Researcher: The starting design is a 79-residue minibinder against precorrin-6A reductase.

Target: MTLLLLAGTAEARAIATALQGQDVIAALAGATRDPAPLPVPVQSGGFGGEAGFRAFLSQHHIHAVLDATHPYAARITRRSAMVCADLGLPFCQLLRPAWVAGPGDLWTEIAREQEAAAHIPQGATVFLGTGRQSLDGFANLAGRRVICRQIDPPEGPFPFAGGEFLIGRPPFSVQDESALFQRLGVDWLVVKNAGGQASATKLVAARALGIPVLMIARPAPGDWPQVASVAAALAWVGAL

Starting design: SIEELVDLAVENPKKAKLILQVYAADTGDADEIEAFEREARARSASPELAEELIRLFKEALYHIQILDDPDNSNYAAYQ

Computed backbone of the complex, before any changes:
């Protein structure tokens, strides 16, 4: 009778708040950087591959899985969907709609981080909104001025020449992002297509300043049940 | 609208955190903070309620932007 909530996003936090006191287990990958505890029981750490995931579902009597992971969490989403289909368990992904370019946007889609160097001249200032974990994929940007923003002080040096970490704590308004990009002299912005208005402030700033954007494509779409909002995800849970 | 959001939160103080979290996750952005502050102060029964709602709204927006960063969303450790 237990719902498994695959978490790690703000949407997952809102869902967990709404489901507090119900028979729900939230799963996190065991990250040490969670900003605050969730208001439902949490299983930390990975599942140990597909076999571990199947064992977890059985051991905890999981009757349905709601995937509220980041849109780029392709492995856990695909594995969870396929395992649930095989076991006949209800599965739904909360997938925020992707950003779509509008007038004034200078977006170019790339399939992977390594492709960015073909677009970005030597000596250019590049602002990375793609996160520290994908930073190795940008190593061929050595020789550009690469800025990676993060919340916490770095644990070690930047992994390649010309890069630097920038410490900043959200929320960032469009005005904050615009002022920052002008102060740093940002020439290129590289982002993942996370979707949603709250995180689009850097894209609005880039549009206003004429800064070209490299948009890393979302993982290939799946054909499992999906909803686009927290409200729709909660309705799905309520209908179980 | 921000006006409707504030009215809903003021009328439902025990659920205000959830209301603001859902809004922030689905529709909100940081450019709405000034409007939210203005409407919360105008529509709340007390200054204490207004400031609590403002704090909750800013907190919800903070969590959205922090967790949209892949490093903070914990998705990379799923094998």
């Amino acid at each position: 009778m237990t719902l498994l909530l695959l978490a790690g996003t703000a949407e997952a936090r809102a869902i967990a708040t709404a489901l507090q006191g119900q028979d729900v287990i939230a799963a996190l990958a065991g990250a040490t950087r969670d900003p605050a505890p969730l208001p439902v029981p949490v299983q930390s750490g990975g599942f140990g591959g597909e076999a571990g995931f199947r064992a977890f579902l059985s051991q905890h009597h999981i009757h349905a899985v709601l995937d509220a992971t980041h849109p780029y969490a392709a492995r856990i989403t695909r594995r969870s969907a396929m395992v649930c289909a095989d076991l006949g368990l209800p599965f739904c992904q909360l997938l925020r709609p992707a950003w779509v370019a509008g007038p004034g946007d200078l977006w170019t889609e790339i399939a992977r981080e390594q492709e960015a160097a073909a677009h970005i001249p030597q000596g250019a200032t590049v602002f990375l909104g793609t996160g520290r974990q994908s930073l190795d994929g940008f190593a061929n940007l050595a020789g550009r001025r690469v800025i990676c923003r993060q919340i916490d002080p770095p644990e070690g040096p930047f992994p390649f020449a010309g890069g630097e970490f920038l410490i900043g704590r959200p929320p960032f308004s469009v005005q904050d992002e615009s002022a920052l990009f002008q102060r740093l002299g940002v020439d290129w912005l590289v982002v993942k297509n996370a979707g949603g208005q709250a995180s689009a402030t850097k894209l609005v700033a880039a549009r206003a300043l004429g800064i070209p954007v490299l948009m890393i494509a979302r993982p290939a779409p799946g054909d499992w049940p999906q909803v686009a909002s927290v409200a729709a995800a909660l309705a799905w849970v309520g209908a179980l | 609208s921000i006006e409707e959001l504030v009215d809903l939160a003021v009328e439902n103080p025990k659920k205000a955190k959830l209301i603001l979290q859902v809004y922030a996750a689905d529709t909100g952005d940081a450019d709405e903070i000034e409007a939210f502050e203005r409407e919360a102060r105008a529509r709340s029964a007390s200054p204490e309620l207004a400031e609590e709602l403002i704090r909750l709204f800013k907190e919800a927006l903070y969590h959205i932007q922090i967790l949209d960063d892949p490093d903070n969303s914990n998705y990379a450790a799923y094998q």

How does it sit?

Modeller: The prediction cannot place it reliably on the target. All structures and binding effects here come from computation, not measurement.

Researcher: N72F changes a binder loop residue with no established contacts. How should it rank against the start?

Modeller: Above it in predicted binding, making it the current lead. F72 rests against target Q150, I151, P170 and F172, a largely nonpolar patch that probably anchors the ring.

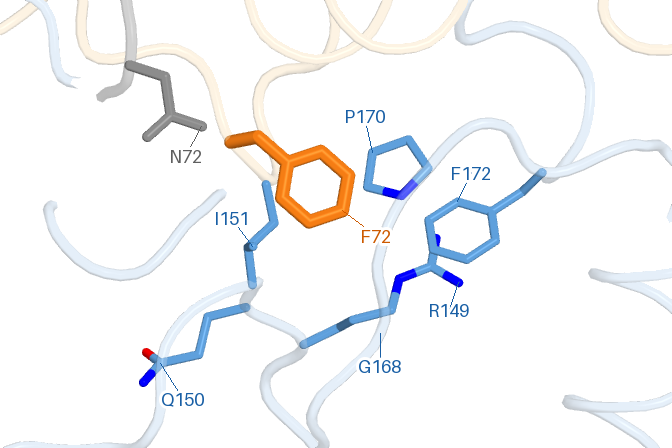
N72F (old side chain gray, new orange) beside target Q150, I151, P170 and F172 (blue). Only one of the repeated predictions is pictured each time, with dashes for its possible hydrogen bonds; the text goes by what most predictions agree on, which may be fewer bonds.

Researcher: Binder Y62, in helix 4, touches target I151 and P170. How do you rate Y62V?

Modeller: Most likely neutral, so tyrosine stays. Valine meets target P170 and P171, and gains and losses elsewhere may cancel.

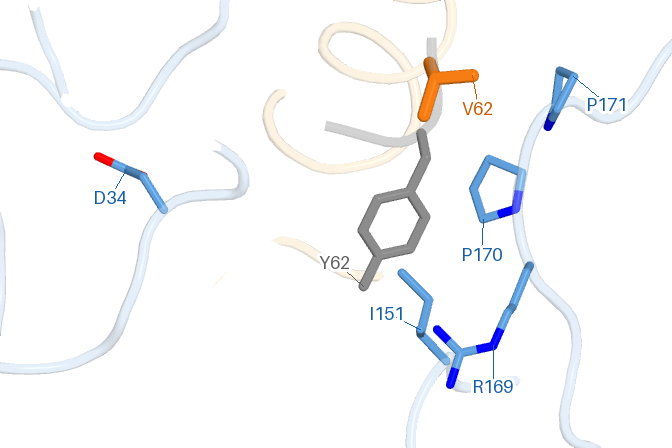
Y62V near target I151, P170 and P171.

Researcher: Binder loop residue D71 touches target G129, hydrogen-bonds to T130's backbone and forms salt bridges with R149 and K202. Which binds more tightly, D71P or the current lead?

Modeller: The lead, by prediction. The variant has no dependable placement, perhaps because proline removes the charge and constrains the loop.

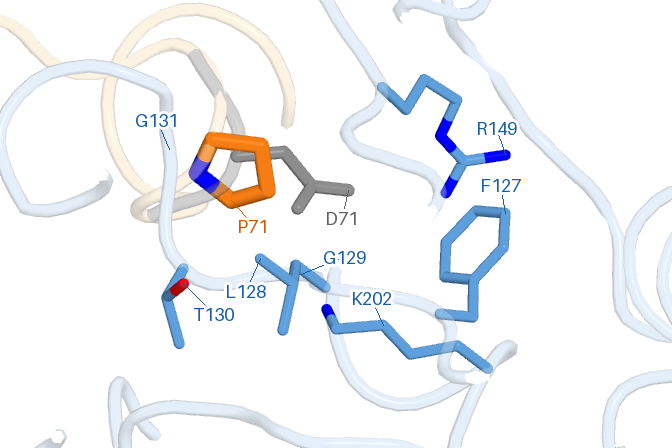
D71P near target G129, T130, R149 and K202.

Researcher: Binder E34, in helix 3, grazes target Q175. Does E34Q improve affinity?

Modeller: No, predicted affinity is steady, and E34 stays. Glutamine is equally peripheral, so the charge seems unimportant.

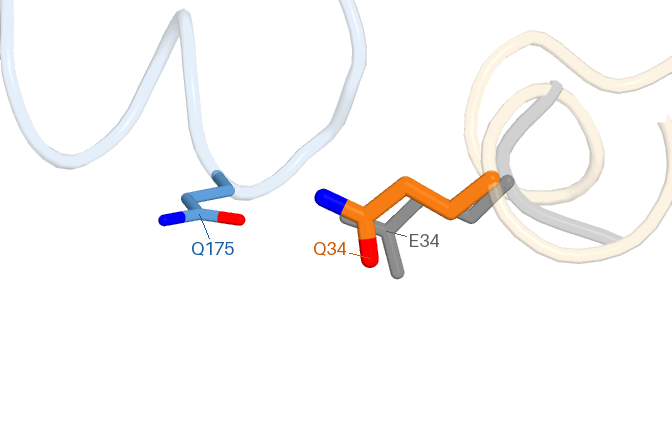
E34Q beside target Q175.

Researcher: Binder Y78, in helix 5, contacts target L28, A29, T69 and I76 and hydrogen-bonds to the backbones of A7 and A27. Where does Y78W rank?

Modeller: Above the lead in modelled binding, and it carries forward. Tryptophan keeps that packing and extends it to target A27, G46 and F47. The larger ring probably fills the pocket better, outweighing the lost hydrogen bonds.

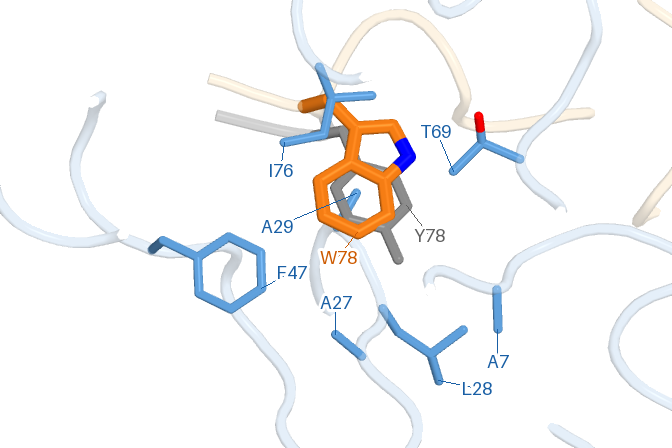
Y78W among target A27, L28, F47 and I76.

Researcher: Binder D68, in helix 4, forms a salt bridge with target R96 and hydrogen bonds with A10 and H70, but lies near negatively charged E11. Rate D68S.

Modeller: Neutral by prediction, so it is not kept. Serine's backbone bonds to target H70 and S199. Relief from repulsion may offset the lost salt bridge.

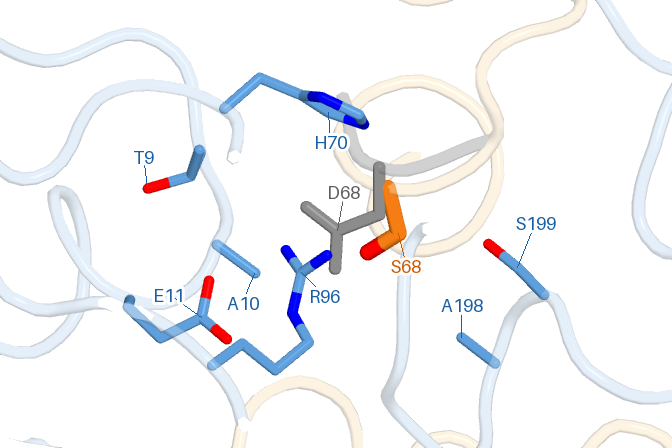
D68S near target E11, H70, R96 and S199.

Researcher: D68G removes that same side chain from beside target R96. Which binds more tightly, this design or the lead?

Modeller: The lead, by a wide predicted margin. The variant cannot be placed with confidence. Since serine is tolerated, glycine's flexibility at the helix end is a likelier cause than the missing charge.

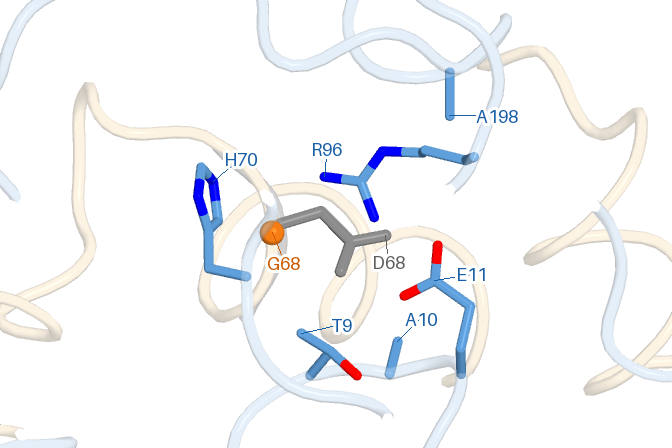
D68G near target A10, H70 and R96.

Researcher: Does D68N, replacing the acid beside target E11 and R96 with an amide, improve affinity?

Modeller: Yes, computed affinity improves, and this becomes the lead. Asparagine keeps the bonds to target A10 and H70 and hydrogen-bonds to both E11 and R96. It apparently removes the repulsion while preserving contacts that serine gives up.

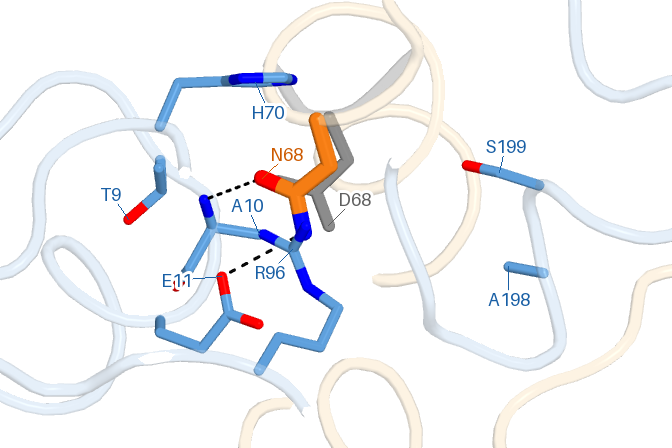
D68N among target A10, E11, H70 and R96.

Researcher: Binder K17, in helix 2, has no consistent target contact. How does K17G rank?

Modeller: Below the lead in the predictions. Glycine makes no lasting contact either, so contacts don't explain it; the helix may be destabilized.

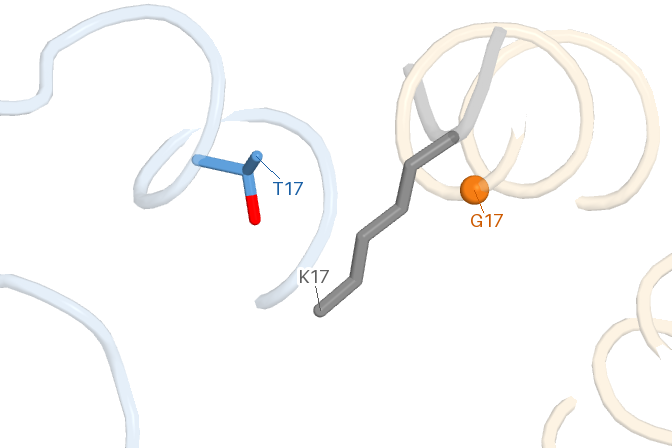
K17G near target T17.

Researcher: Binder loop residue D29 brushes target Q197 and T201. How do you rate D29T?

Modeller: Beneficial, the model suggests, and it is kept. Threonine settles against target Q197, while binder A30 gains contact with target F172. An uncharged side chain may let this loop sit closer.

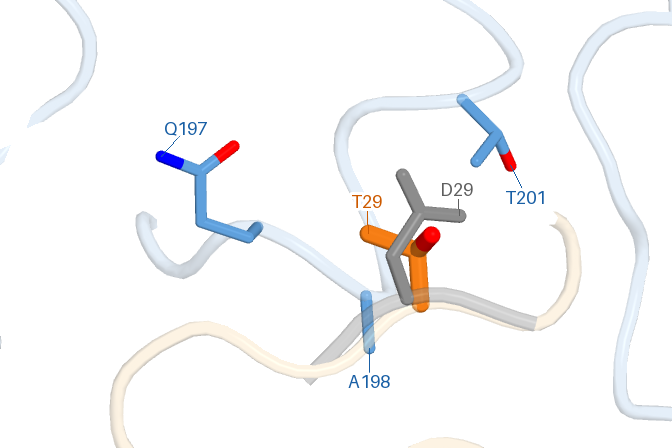
D29T beside target Q197 and T201.

Researcher: Binder D26 skims target Q197, S229 and V230, and binder I33 skims P171. Binder Q65 contacts target P170 and P171 and bonds to F172's backbone. Which binds more tightly, D26S/I33V/Q65M or the lead?

Modeller: The lead is predicted to. S26 grazes target Q197, V33 loses contact, and M65 adds packing against target F172 and A198 but loses the hydrogen bond. That loss may matter, though no substitution is isolated.

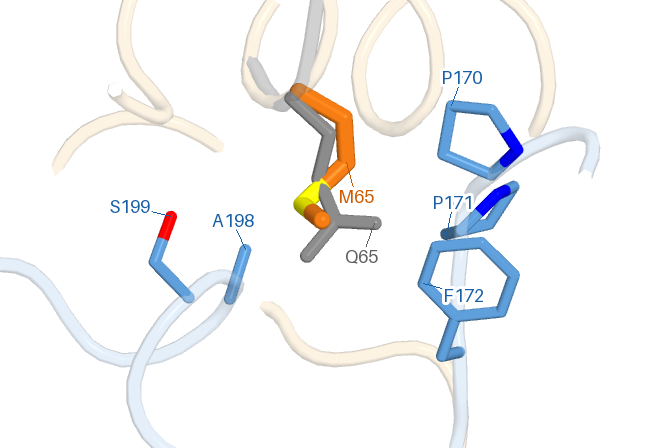
Q65M near target P170, P171, F172 and A198.

Researcher: Binder V22, in helix 2, leans on target V230. Does V22I improve affinity?

Modeller: No, modelled affinity holds steady, so valine stays. Isoleucine meets the same residue, its extra carbon apparently adding little.

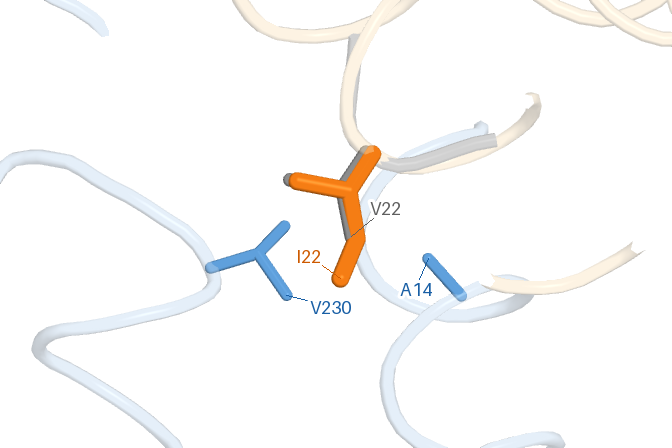
V22I beside target A14 and V230.

Researcher: In binder helix 4, H63 touches target R13 and P35, I64 touches target A10 and A198, and I66 touches target R33 and P35. Where does H63Y/I64A/I66R rank?

Modeller: Above the lead in predicted binding, and all three carry forward. Y63 lies against target R13 and A36, bonding to A36's backbone. A64 makes only glancing contacts, and R66 reaches target I151. The new hydrogen bond may help, but the credit cannot be divided.

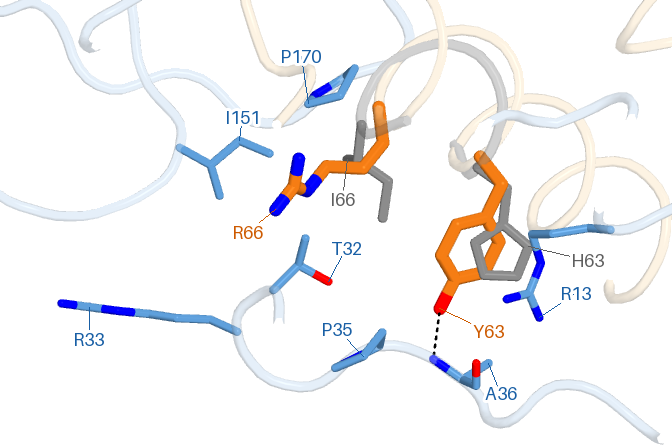
H63Y and I66R near target R13, A36 and I151.

Researcher: Binder V22 touches target V230, binder D31 contacts target S173 and bonds to V174's backbone, and binder W78 fills its pocket. Rate V22I/D31M/W78Y.

Modeller: Most likely harmful, so the lead stands. I22 keeps its contact, M31 shifts to target Q175, and Y78 merely grazes target R75. Given the earlier single substitutions, losing tryptophan is a plausible cause, though D31M may contribute.

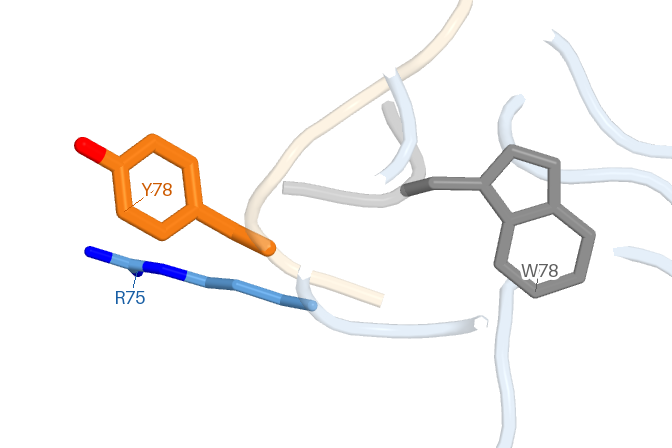
W78Y with target R75.

Researcher: Binder T29 rests on target Q197 and T201. Which binds more tightly, T29H or the lead?

Modeller: Neither; they are predicted to be equivalent, and threonine stays. Histidine still meets target Q197, which may be enough.

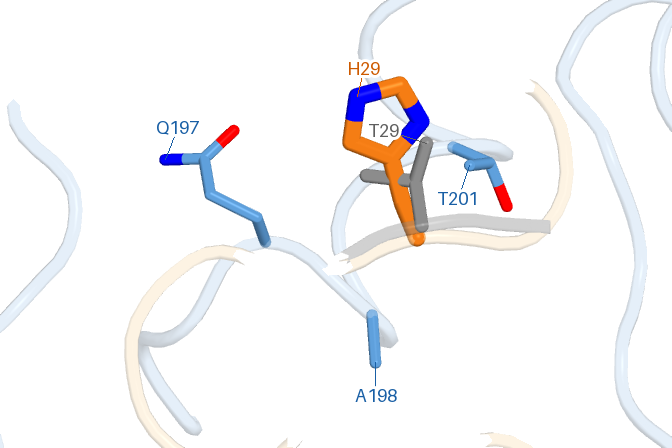
T29H beside target Q197 and T201.

Researcher: Binder A25, in helix 2, sits against target A10 and E11. Does A25E improve affinity?

Modeller: No, expected affinity is unchanged, so alanine remains. Glutamate keeps both contacts but brings like charge near target E11. New contacts along helix 2 may offset that and the hydrogen bonds lost elsewhere.

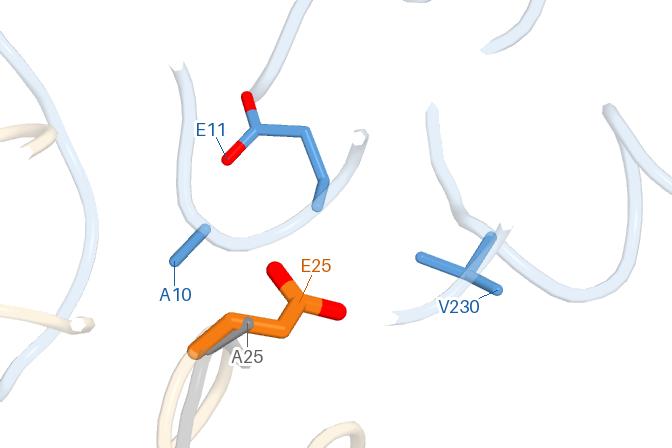
A25E beside target A10 and E11.

Researcher: Binder D71 now touches target G129 and pairs with R149. How does D71E rank?

Modeller: Level with the lead by prediction, and it is not adopted. Glutamate adds a salt bridge to target K202 but approaches E177, while binder P70 loses contacts. These changes plausibly balance.

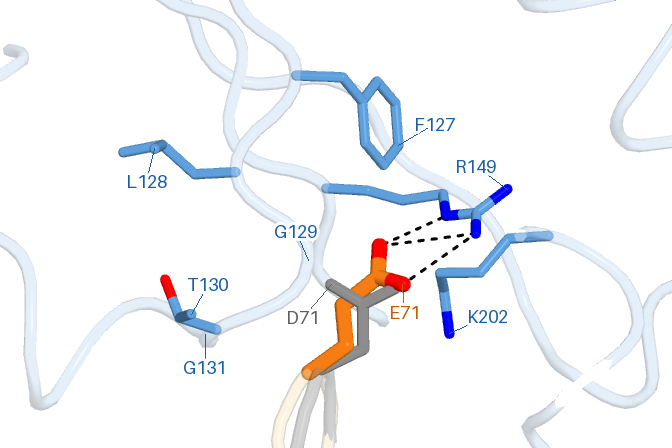
D71E near target G129, R149 and K202.

Researcher: The binder's terminal Q79 lightly touches target Y72 through R75. Rate Q79R.

Modeller: Most likely neutral, so glutamine stays. The arginine bonds to the target's own R79 through its backbone, suggesting the side chain contributes little.

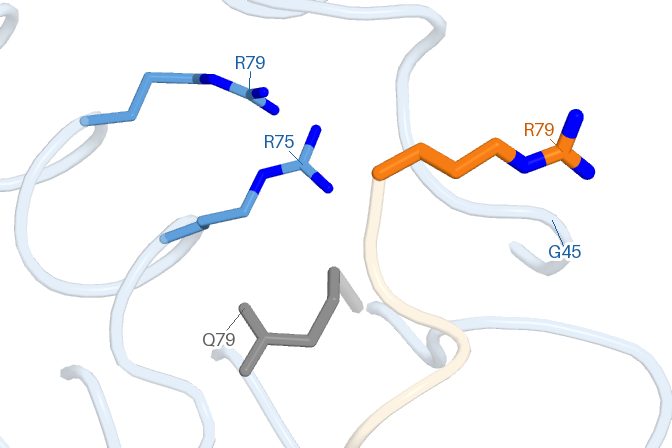
Q79R near target G45, R75 and R79.

Researcher: Which design is best overall?

Modeller: The one carrying D29T/H63Y/I64A/I66R/D68N/N72F/Y78W: SIEELVDLAVENPKKAKLILQVYAADTGTADEIEAFEREARARSASPELAEELIRLFKEALYYAQRLNDPDFSNYAAWQ

Its predicted binding is far better than the start's, and its interface is modelled with confidence.

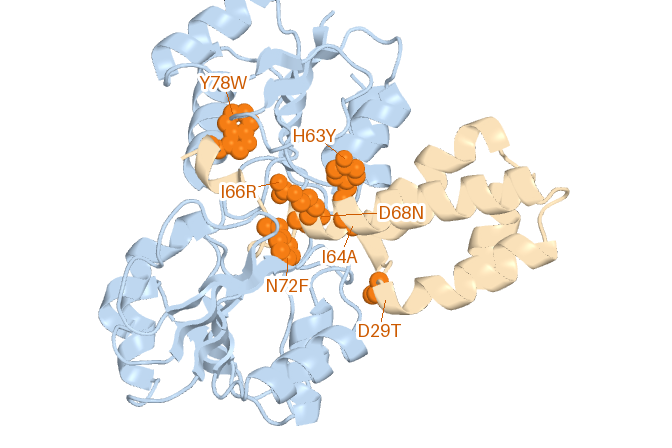
The final complex, with the target pale blue, the binder pale orange and substituted side chains as orange spheres.

Researcher: What does this target want from a binder?

Modeller: The predictions favor two aromatic anchors on the binder: phenylalanine at 72 against target I151, P170 and F172, and tryptophan at 78 among target L28, F47 and I76. They prefer a neutral amide at binder 68, between target E11 and R96, and either acid at binder 71, facing target R149.

Threonine or histidine suits binder 29, and binder Y63, A64 and R66 are favored as a set. Binder D31 and Q65 bond to the target's backbone and seem worth keeping, though neither is changed alone. The predictions argue against glycine at binder helix positions 17 and 68, proline at 71 and a return to tyrosine at 78.